Our starting design is a nanobody, modelled against Immunity protein 7 from Listeria booriae. It sits with CDR2 on the target's helices and CDR3 reaching across to the neighbouring strands.

Here is the target: MLELHGWITVREPYEYDDDDDDFLDDIVKNVELMIQGFNWGSGILQLNYFNGIPTITIAIQSNRKTSEVSDVFELCEYLKINASGSYGLIYMHDDEDLEGNQNNFIAYILARGELRQEIDTYLSPCIPRIEK

And here is the starting nanobody: QVQLVESGGGLVQAGGSLRLSCAASGSIASMNSVGWYRQAPGKQREVVATSWRAGVTIYADSVKGRFTISRDNDKNTVDLQMNNLKPEDTADYYCRARRLISPPGSEVYWGQGTQVTVSS

The predicted pose of the binder on its target:
């Protein structure tokens, strides 16, 4: 079982504070093309404007690790390079993880042109039952 | 461990065409993205075109409609067809490939570059 939930606020690079408002629109067009090209048959990968703010919404629930996970991290790579002001959180659990994380939720934090990884300390996908 | 070698650069007149080719020593089909970047003298390296695994191609606005990226998994090449070239396209052109190894980790490969000069 694989579960992934996330959101990303799309922003132009930090160094783009000039008079070219069209740069964010170009980033959004590219993101929409990527989403369309991934052509997900299930789950959620959408860009919508909420209160004028372009936001990517992501949800995967799958029995097996799929190409959709790779698509999410490809999108993150695009944003790291071309839209480094973007920020968001991707929260994932893969019970077949080969890197030892099969019993943990992992948070992937996109911010400041970086994607960091942290083990979640609040939730466990396997909640032990202890009888008293 | 993957080597990328660019070819096809040269001198061309404005309005002309060139085709750049990037040959990989490893599998292009295994790459999450492959693409072309360029760097003009005194400027930062910029993305020109990227082919993502899902069949999505993304172009810089300055080259849309003039440049076409294509991938050939059988020949292990990534080509950039450049039409209607302008002096502003003068730059060193670099092939780049990225393979996702364990999300978010990836391996990035660069070629050594090929120079394109567009004269007016």

Numbering runs sequentially along each chain, without an antibody scheme. The binder's W52 lies against target M34, E74 and Y78, its R96 and R98 pair with target E77, and its P103 and P104 rest around target F73, Y108 and L115. All the structures and outcomes that follow are computed, and none is measured in an experiment.

We begin with R53->Y in CDR2, where the arginine makes a backbone hydrogen bond to target E74. Against the starting design, the prediction is stronger binding, so this becomes the current lead. The tyrosine hydrogen bonds to target D71, and binder W52 gains a hydrogen bond to target E74, although binder N32 loses its bond to target S70. The ring may help seat the loop against this acidic helix.

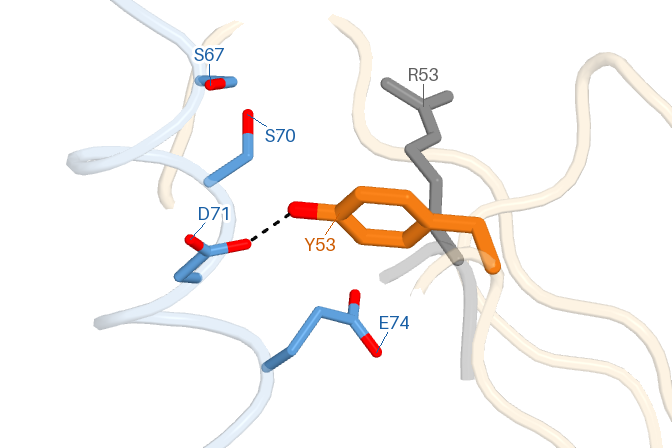
R53->Y beside target S67, S70, D71 and E74, with the old side chain in gray, the new one in orange and target residues in blue. These views use one predicted model apiece and draw its polar contacts as dashes; only those that persist from model to model count as bonds in the text.

Keeping Y53, we try R96->Y, replacing a CDR3 arginine that forms a salt bridge with target E77. This variant is expected to bind on par with the current lead, which stays as it is. The tyrosine finds no lasting partner, while binder W52 now touches E77. The salt bridge seems dispensable, or else small adjustments make up for it.

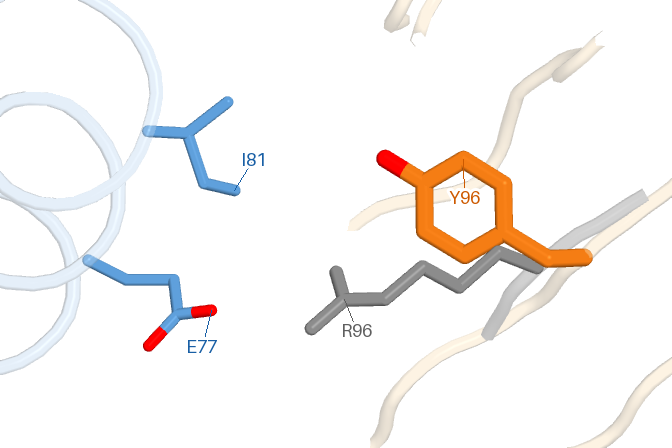
R96->Y with target E77 and I81.

Next is P103->Y, at a CDR3 proline that rests on target F73. Predicted affinity turns out lower, and we keep the proline. The variant cannot be placed reliably on the target, so there are no new contacts to read. Perhaps the loop needs proline's backbone constraint, or has too little room for tyrosine.

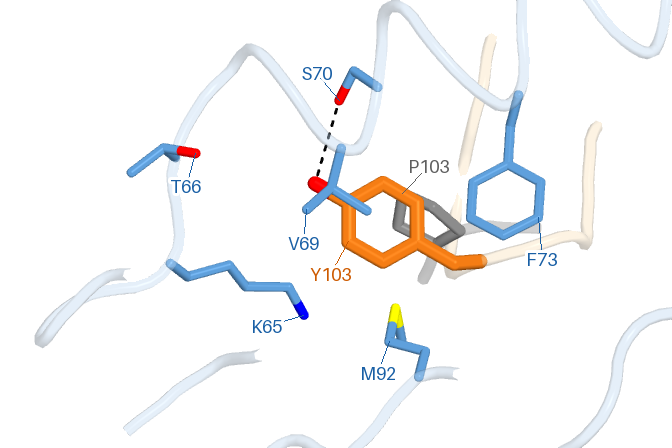
P103->Y among target residues including V69, S70, F73 and M92.

Back in CDR2, W52->M replaces the tryptophan that lies against target M34, E74 and Y78 and hydrogen bonds to E74. With this mutation, modelled binding drops sharply, and no dependable pose emerges. Methionine is hydrophobic too, but a thin, flexible chain probably cannot stand in for a broad, rigid ring.

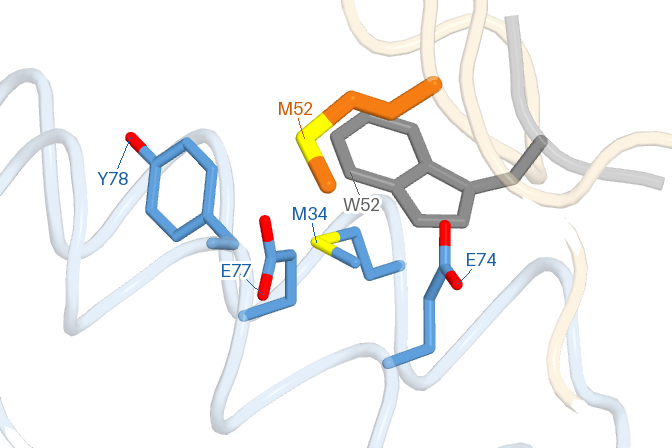
W52->M with target M34, E74, E77 and Y78.

Now take P104->Y in CDR3, where the proline touches target F73 and Y108 in the current lead. By prediction, this variant binds far worse. Its position on the target is uncertain, so we can only suspect that a long, rigid aromatic side chain fits poorly beside the strands.

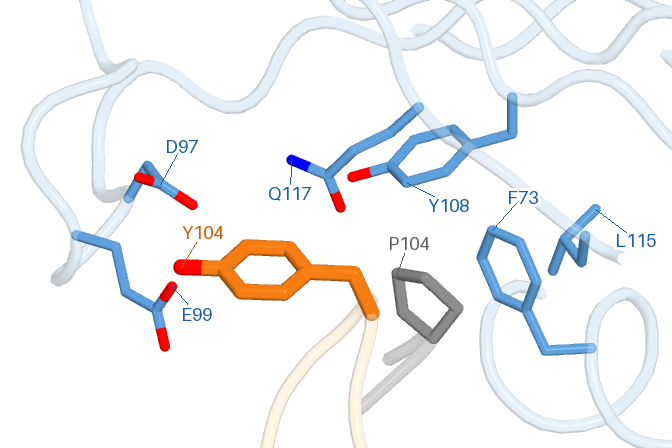
P104->Y laid onto the earlier design's pose, near target F73, Y108, L115 and Q117.

P104->L replaces that same proline, with its contacts to target F73 and Y108. Mutated this way, the nanobody is predicted to bind much more strongly, and the current lead now carries R53->Y/P104->L. The leucine lies against target Y108, L115, R116 and Q117, and the pose shifts. Binder W52 gives up target M34 and its hydrogen bond to E74, and gains E77 and I81. Binder Y53 now hydrogen bonds to the backbone of target G37. A branched aliphatic side chain can plausibly settle onto these strands where tyrosine cannot, though some of the gain may come from the repositioned CDR2.

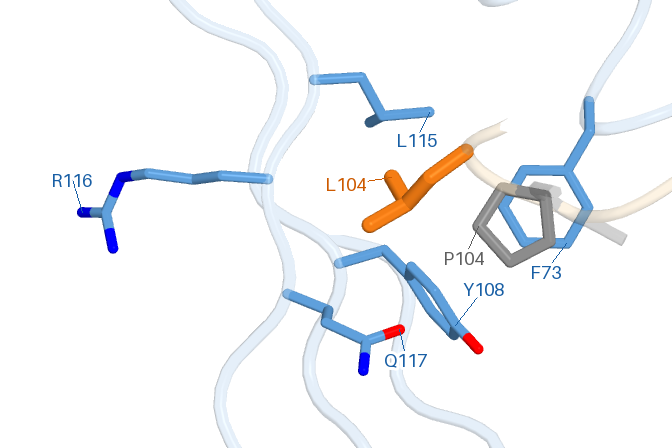
P104->L with target F73, Y108, L115, R116 and Q117.

In this pose, the CDR3 arginine at 98 forms a salt bridge with target E74, and the next design is R98->K. Against the current lead, computed binding is far weaker. The lysine pairs with target E77 instead, which puts it near the positive charge of target K80, and binder Y53 loses its hold on target G37. The charge is conserved, so the likely issue is where that charge ends up.

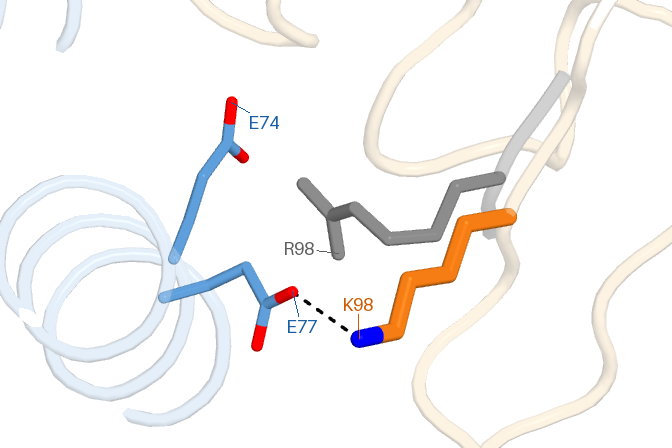
R98->K with target E74 and E77.

Over in CDR1, N32->R changes an asparagine that touches target E74 and hydrogen bonds to it. This variant is expected to show much weaker binding than the current lead, and it has no trustworthy pose. A positive charge might seem to suit an acidic neighbour, but arginine may simply be too long for the space.

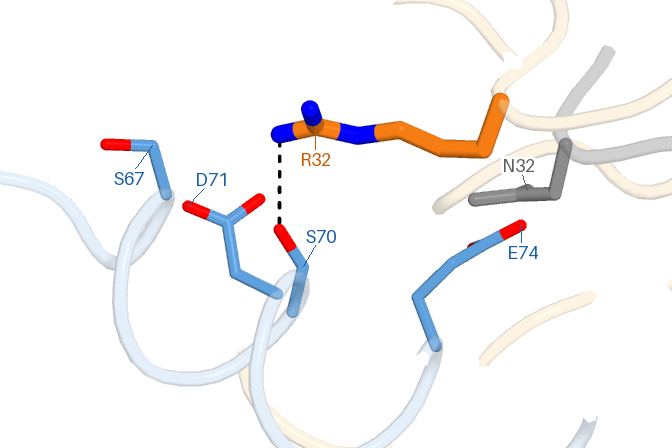
N32->R with target S67, S70, D71 and E74.

One residue along, S33->L changes a binder serine that has no consistent contact with the target. Predicted affinity comes out lower. The leucine makes no steady contact either, yet binder R98 switches from target E74 to E77, and binder L100 leaves target S70. The effect looks indirect, perhaps from added bulk nudging the loops.

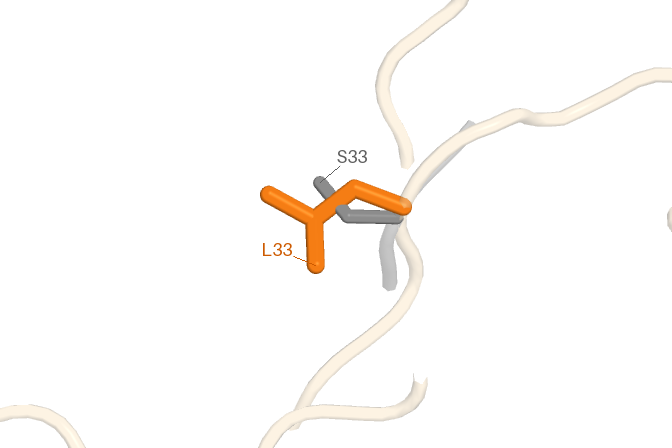
S33->L, with no target residue close enough to be drawn.

We return to CDR2 for I58->W, where the isoleucine now sits against target Y78 and N82. Given this mutation, modelled binding falls steeply. No well-defined complex results, and a reasonable guess is that tryptophan crowds this end of the target helix.

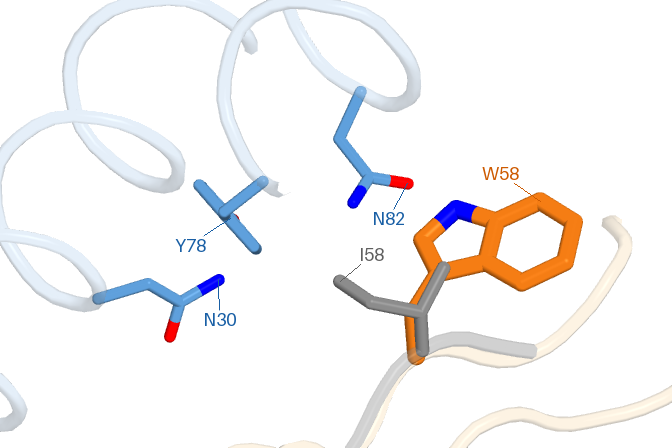
I58->W laid onto the earlier design's pose, with target N30, Y78 and N82.

I58->T changes the same isoleucine, again starting from contacts with target Y78 and N82. This variant is predicted to bind better, and the current lead becomes R53->Y/I58->T/P104->L. Threonine keeps only the contact with N82, and binder W52 no longer touches target E74, so the contacts alone do not explain the gain. A small polar side chain may be more comfortable beside the target's asparagine, which would also fit the tryptophan result.

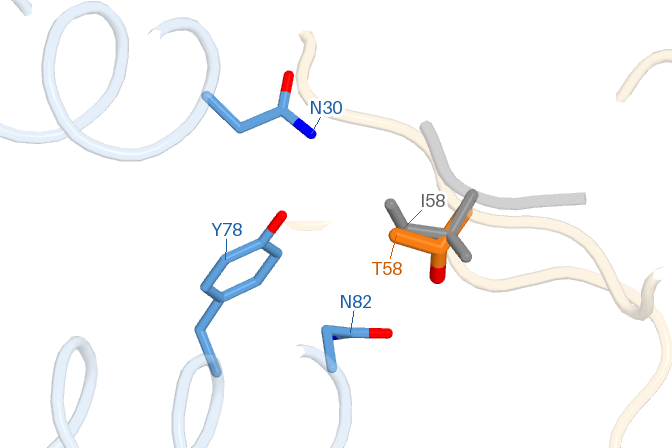
I58->T with target N30, Y78 and N82.

Now consider W52->F, with the tryptophan lying across target E77, Y78 and I81. If we make this mutation, the nanobody is expected to bind much less strongly. Phenylalanine holds only Y78, and binder Y53 comes away from target G37. Other CDR2 residues pick up contacts, but these apparently cannot replace the reach of the larger ring.

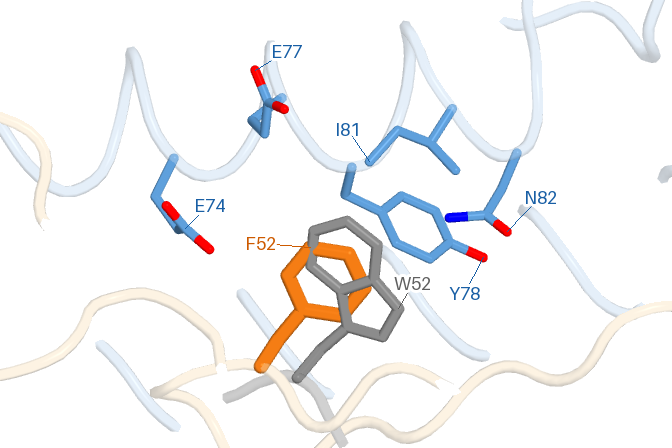
W52->F with target E74, E77, Y78, I81 and N82.

In the same loop, V56->S replaces a valine that nestles against target N30 and L33. Compared with the current lead, the prediction is far weaker binding. The variant has no reliable placement, but serine lacks valine's methyl groups, and losing that nonpolar contact with the helix is a plausible cause.

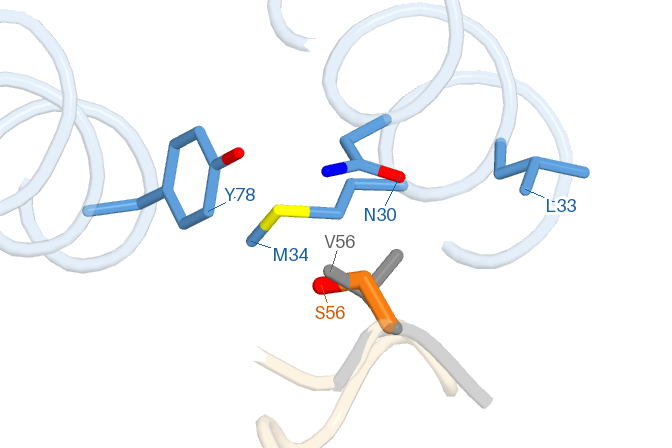
V56->S laid onto the earlier design's pose, with target N30, L33, M34 and Y78.

Y53->R puts the original arginine into the current lead, where the tyrosine lies on target G37 and F38 and hydrogen bonds to the G37 backbone. This variant is expected to show weaker binding, so Y53 stays. The arginine forms salt bridges with target D71 and E74 and a backbone hydrogen bond to E74, but binder R98 loses its own bridge to E74. The arginines may be competing for one carboxylate, and the new pairs seem not to repay the loss of the tyrosine's contacts.

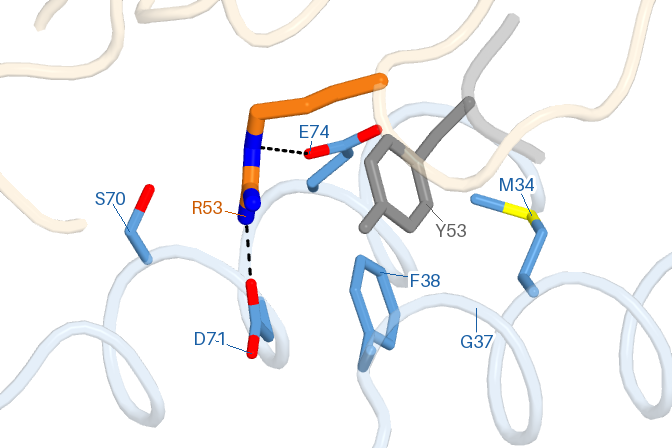
Y53->R among target residues including G37, F38, D71 and E74.

With W52->Y, we again replace the tryptophan that spans target E77, Y78 and I81. Computed affinity turns out much lower. Tyrosine touches Y78 and adds a hydrogen bond to target N82, but it misses E77 and I81, and binder Y53 moves from target G37 to D71. Taken with methionine and phenylalanine, this suggests that the site needs the full size and shape of the indole.

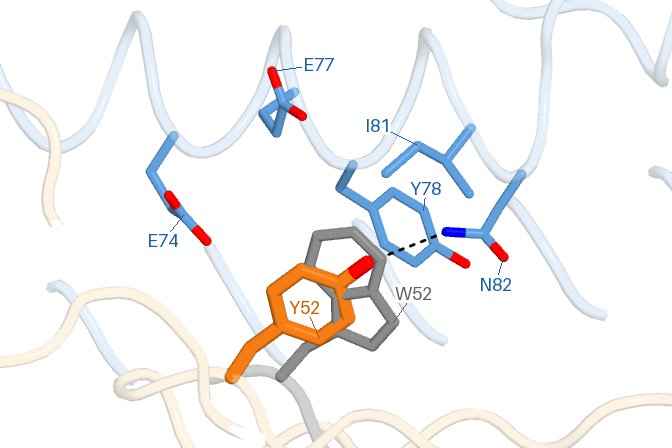
W52->Y with target E74, E77, Y78, I81 and N82.

R98->K comes up again, now with T58 in place and the arginine both bridging to target E74 and leaning on E77. Modelled binding drops. As before, lysine pairs with E77 close to target K80, and binder L100 loses target S70. The repeat supports the idea that arginine's longer, forked side chain places the charge better.

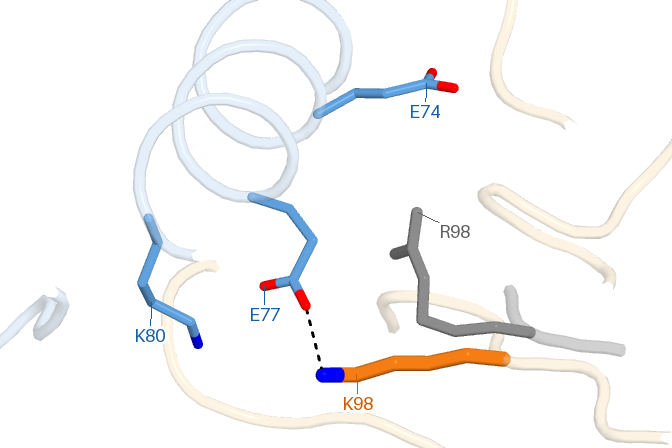
R98->K with target E74, E77 and K80.

R98->N swaps that arginine, with its contacts to target E74 and E77, for a short neutral amide. This variant binds far worse, according to the prediction. Asparagine makes no stable contact with the target, binder Y53 lets go of target G37, and binder L100 again leaves target S70. Losing both reach and charge probably unsettles more than this one position.

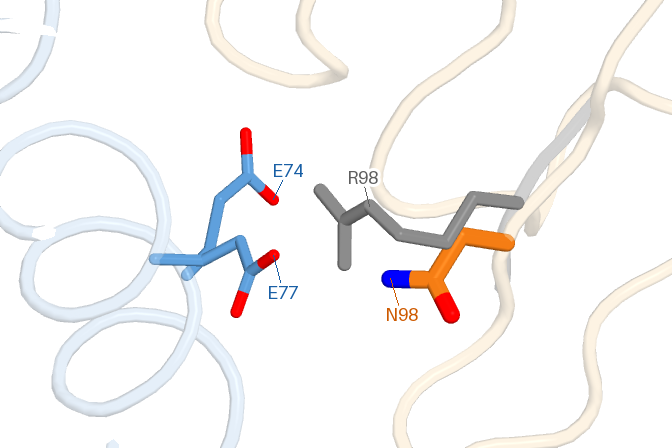
R98->N with target E74 and E77.

The best design overall is therefore R53->Y/I58->T/P104->L. It is predicted to bind far more strongly than the starting nanobody, and its interface is modelled with confidence.

Here is its sequence: QVQLVESGGGLVQAGGSLRLSCAASGSIASMNSVGWYRQAPGKQREVVATSWYAGVTTYADSVKGRFTISRDNDKNTVDLQMNNLKPEDTADYYCRARRLISPLGSEVYWGQGTQVTVSS

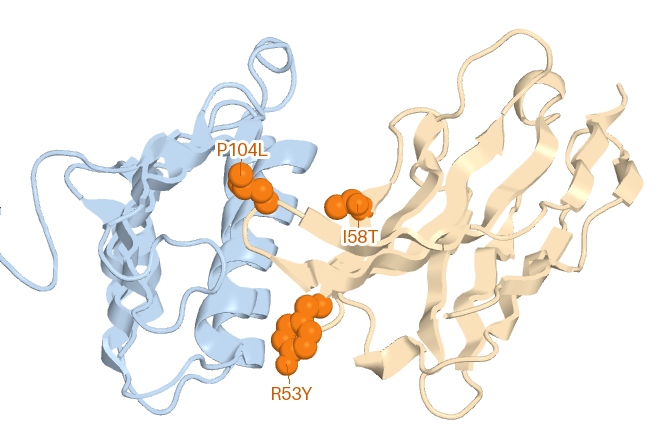
The whole final complex, with the target in pale blue, the binder in pale orange and the side chains of R53->Y/I58->T/P104->L as orange spheres.

So what does this target want from a binder? On its helices, the predictions favor a tryptophan at binder position 52 to span target E77, Y78 and I81, and a tyrosine at 53 against target G37 and F38. They favor a nonpolar valine at 56 against target N30 and L33, and a small polar threonine at 58 beside target N82. In CDR3, they favor arginine at 98 to pair with target E74, proline at 103 on target F73 and Y108, and an aliphatic leucine at 104 on the strands. Binder L100 also contributes contacts, but is untested.

The predictions disfavor the bulkier side chains tried at binder positions 32, 33, 58 and 103, as well as tyrosine at 104, serine at 56 and arginine at 53. They also argue against swaps that look conservative, such as a smaller aromatic at 52 or lysine at 98. Although the target presents an acidic helix, the predictions favor side chains that fit its shape over simply adding positive charge.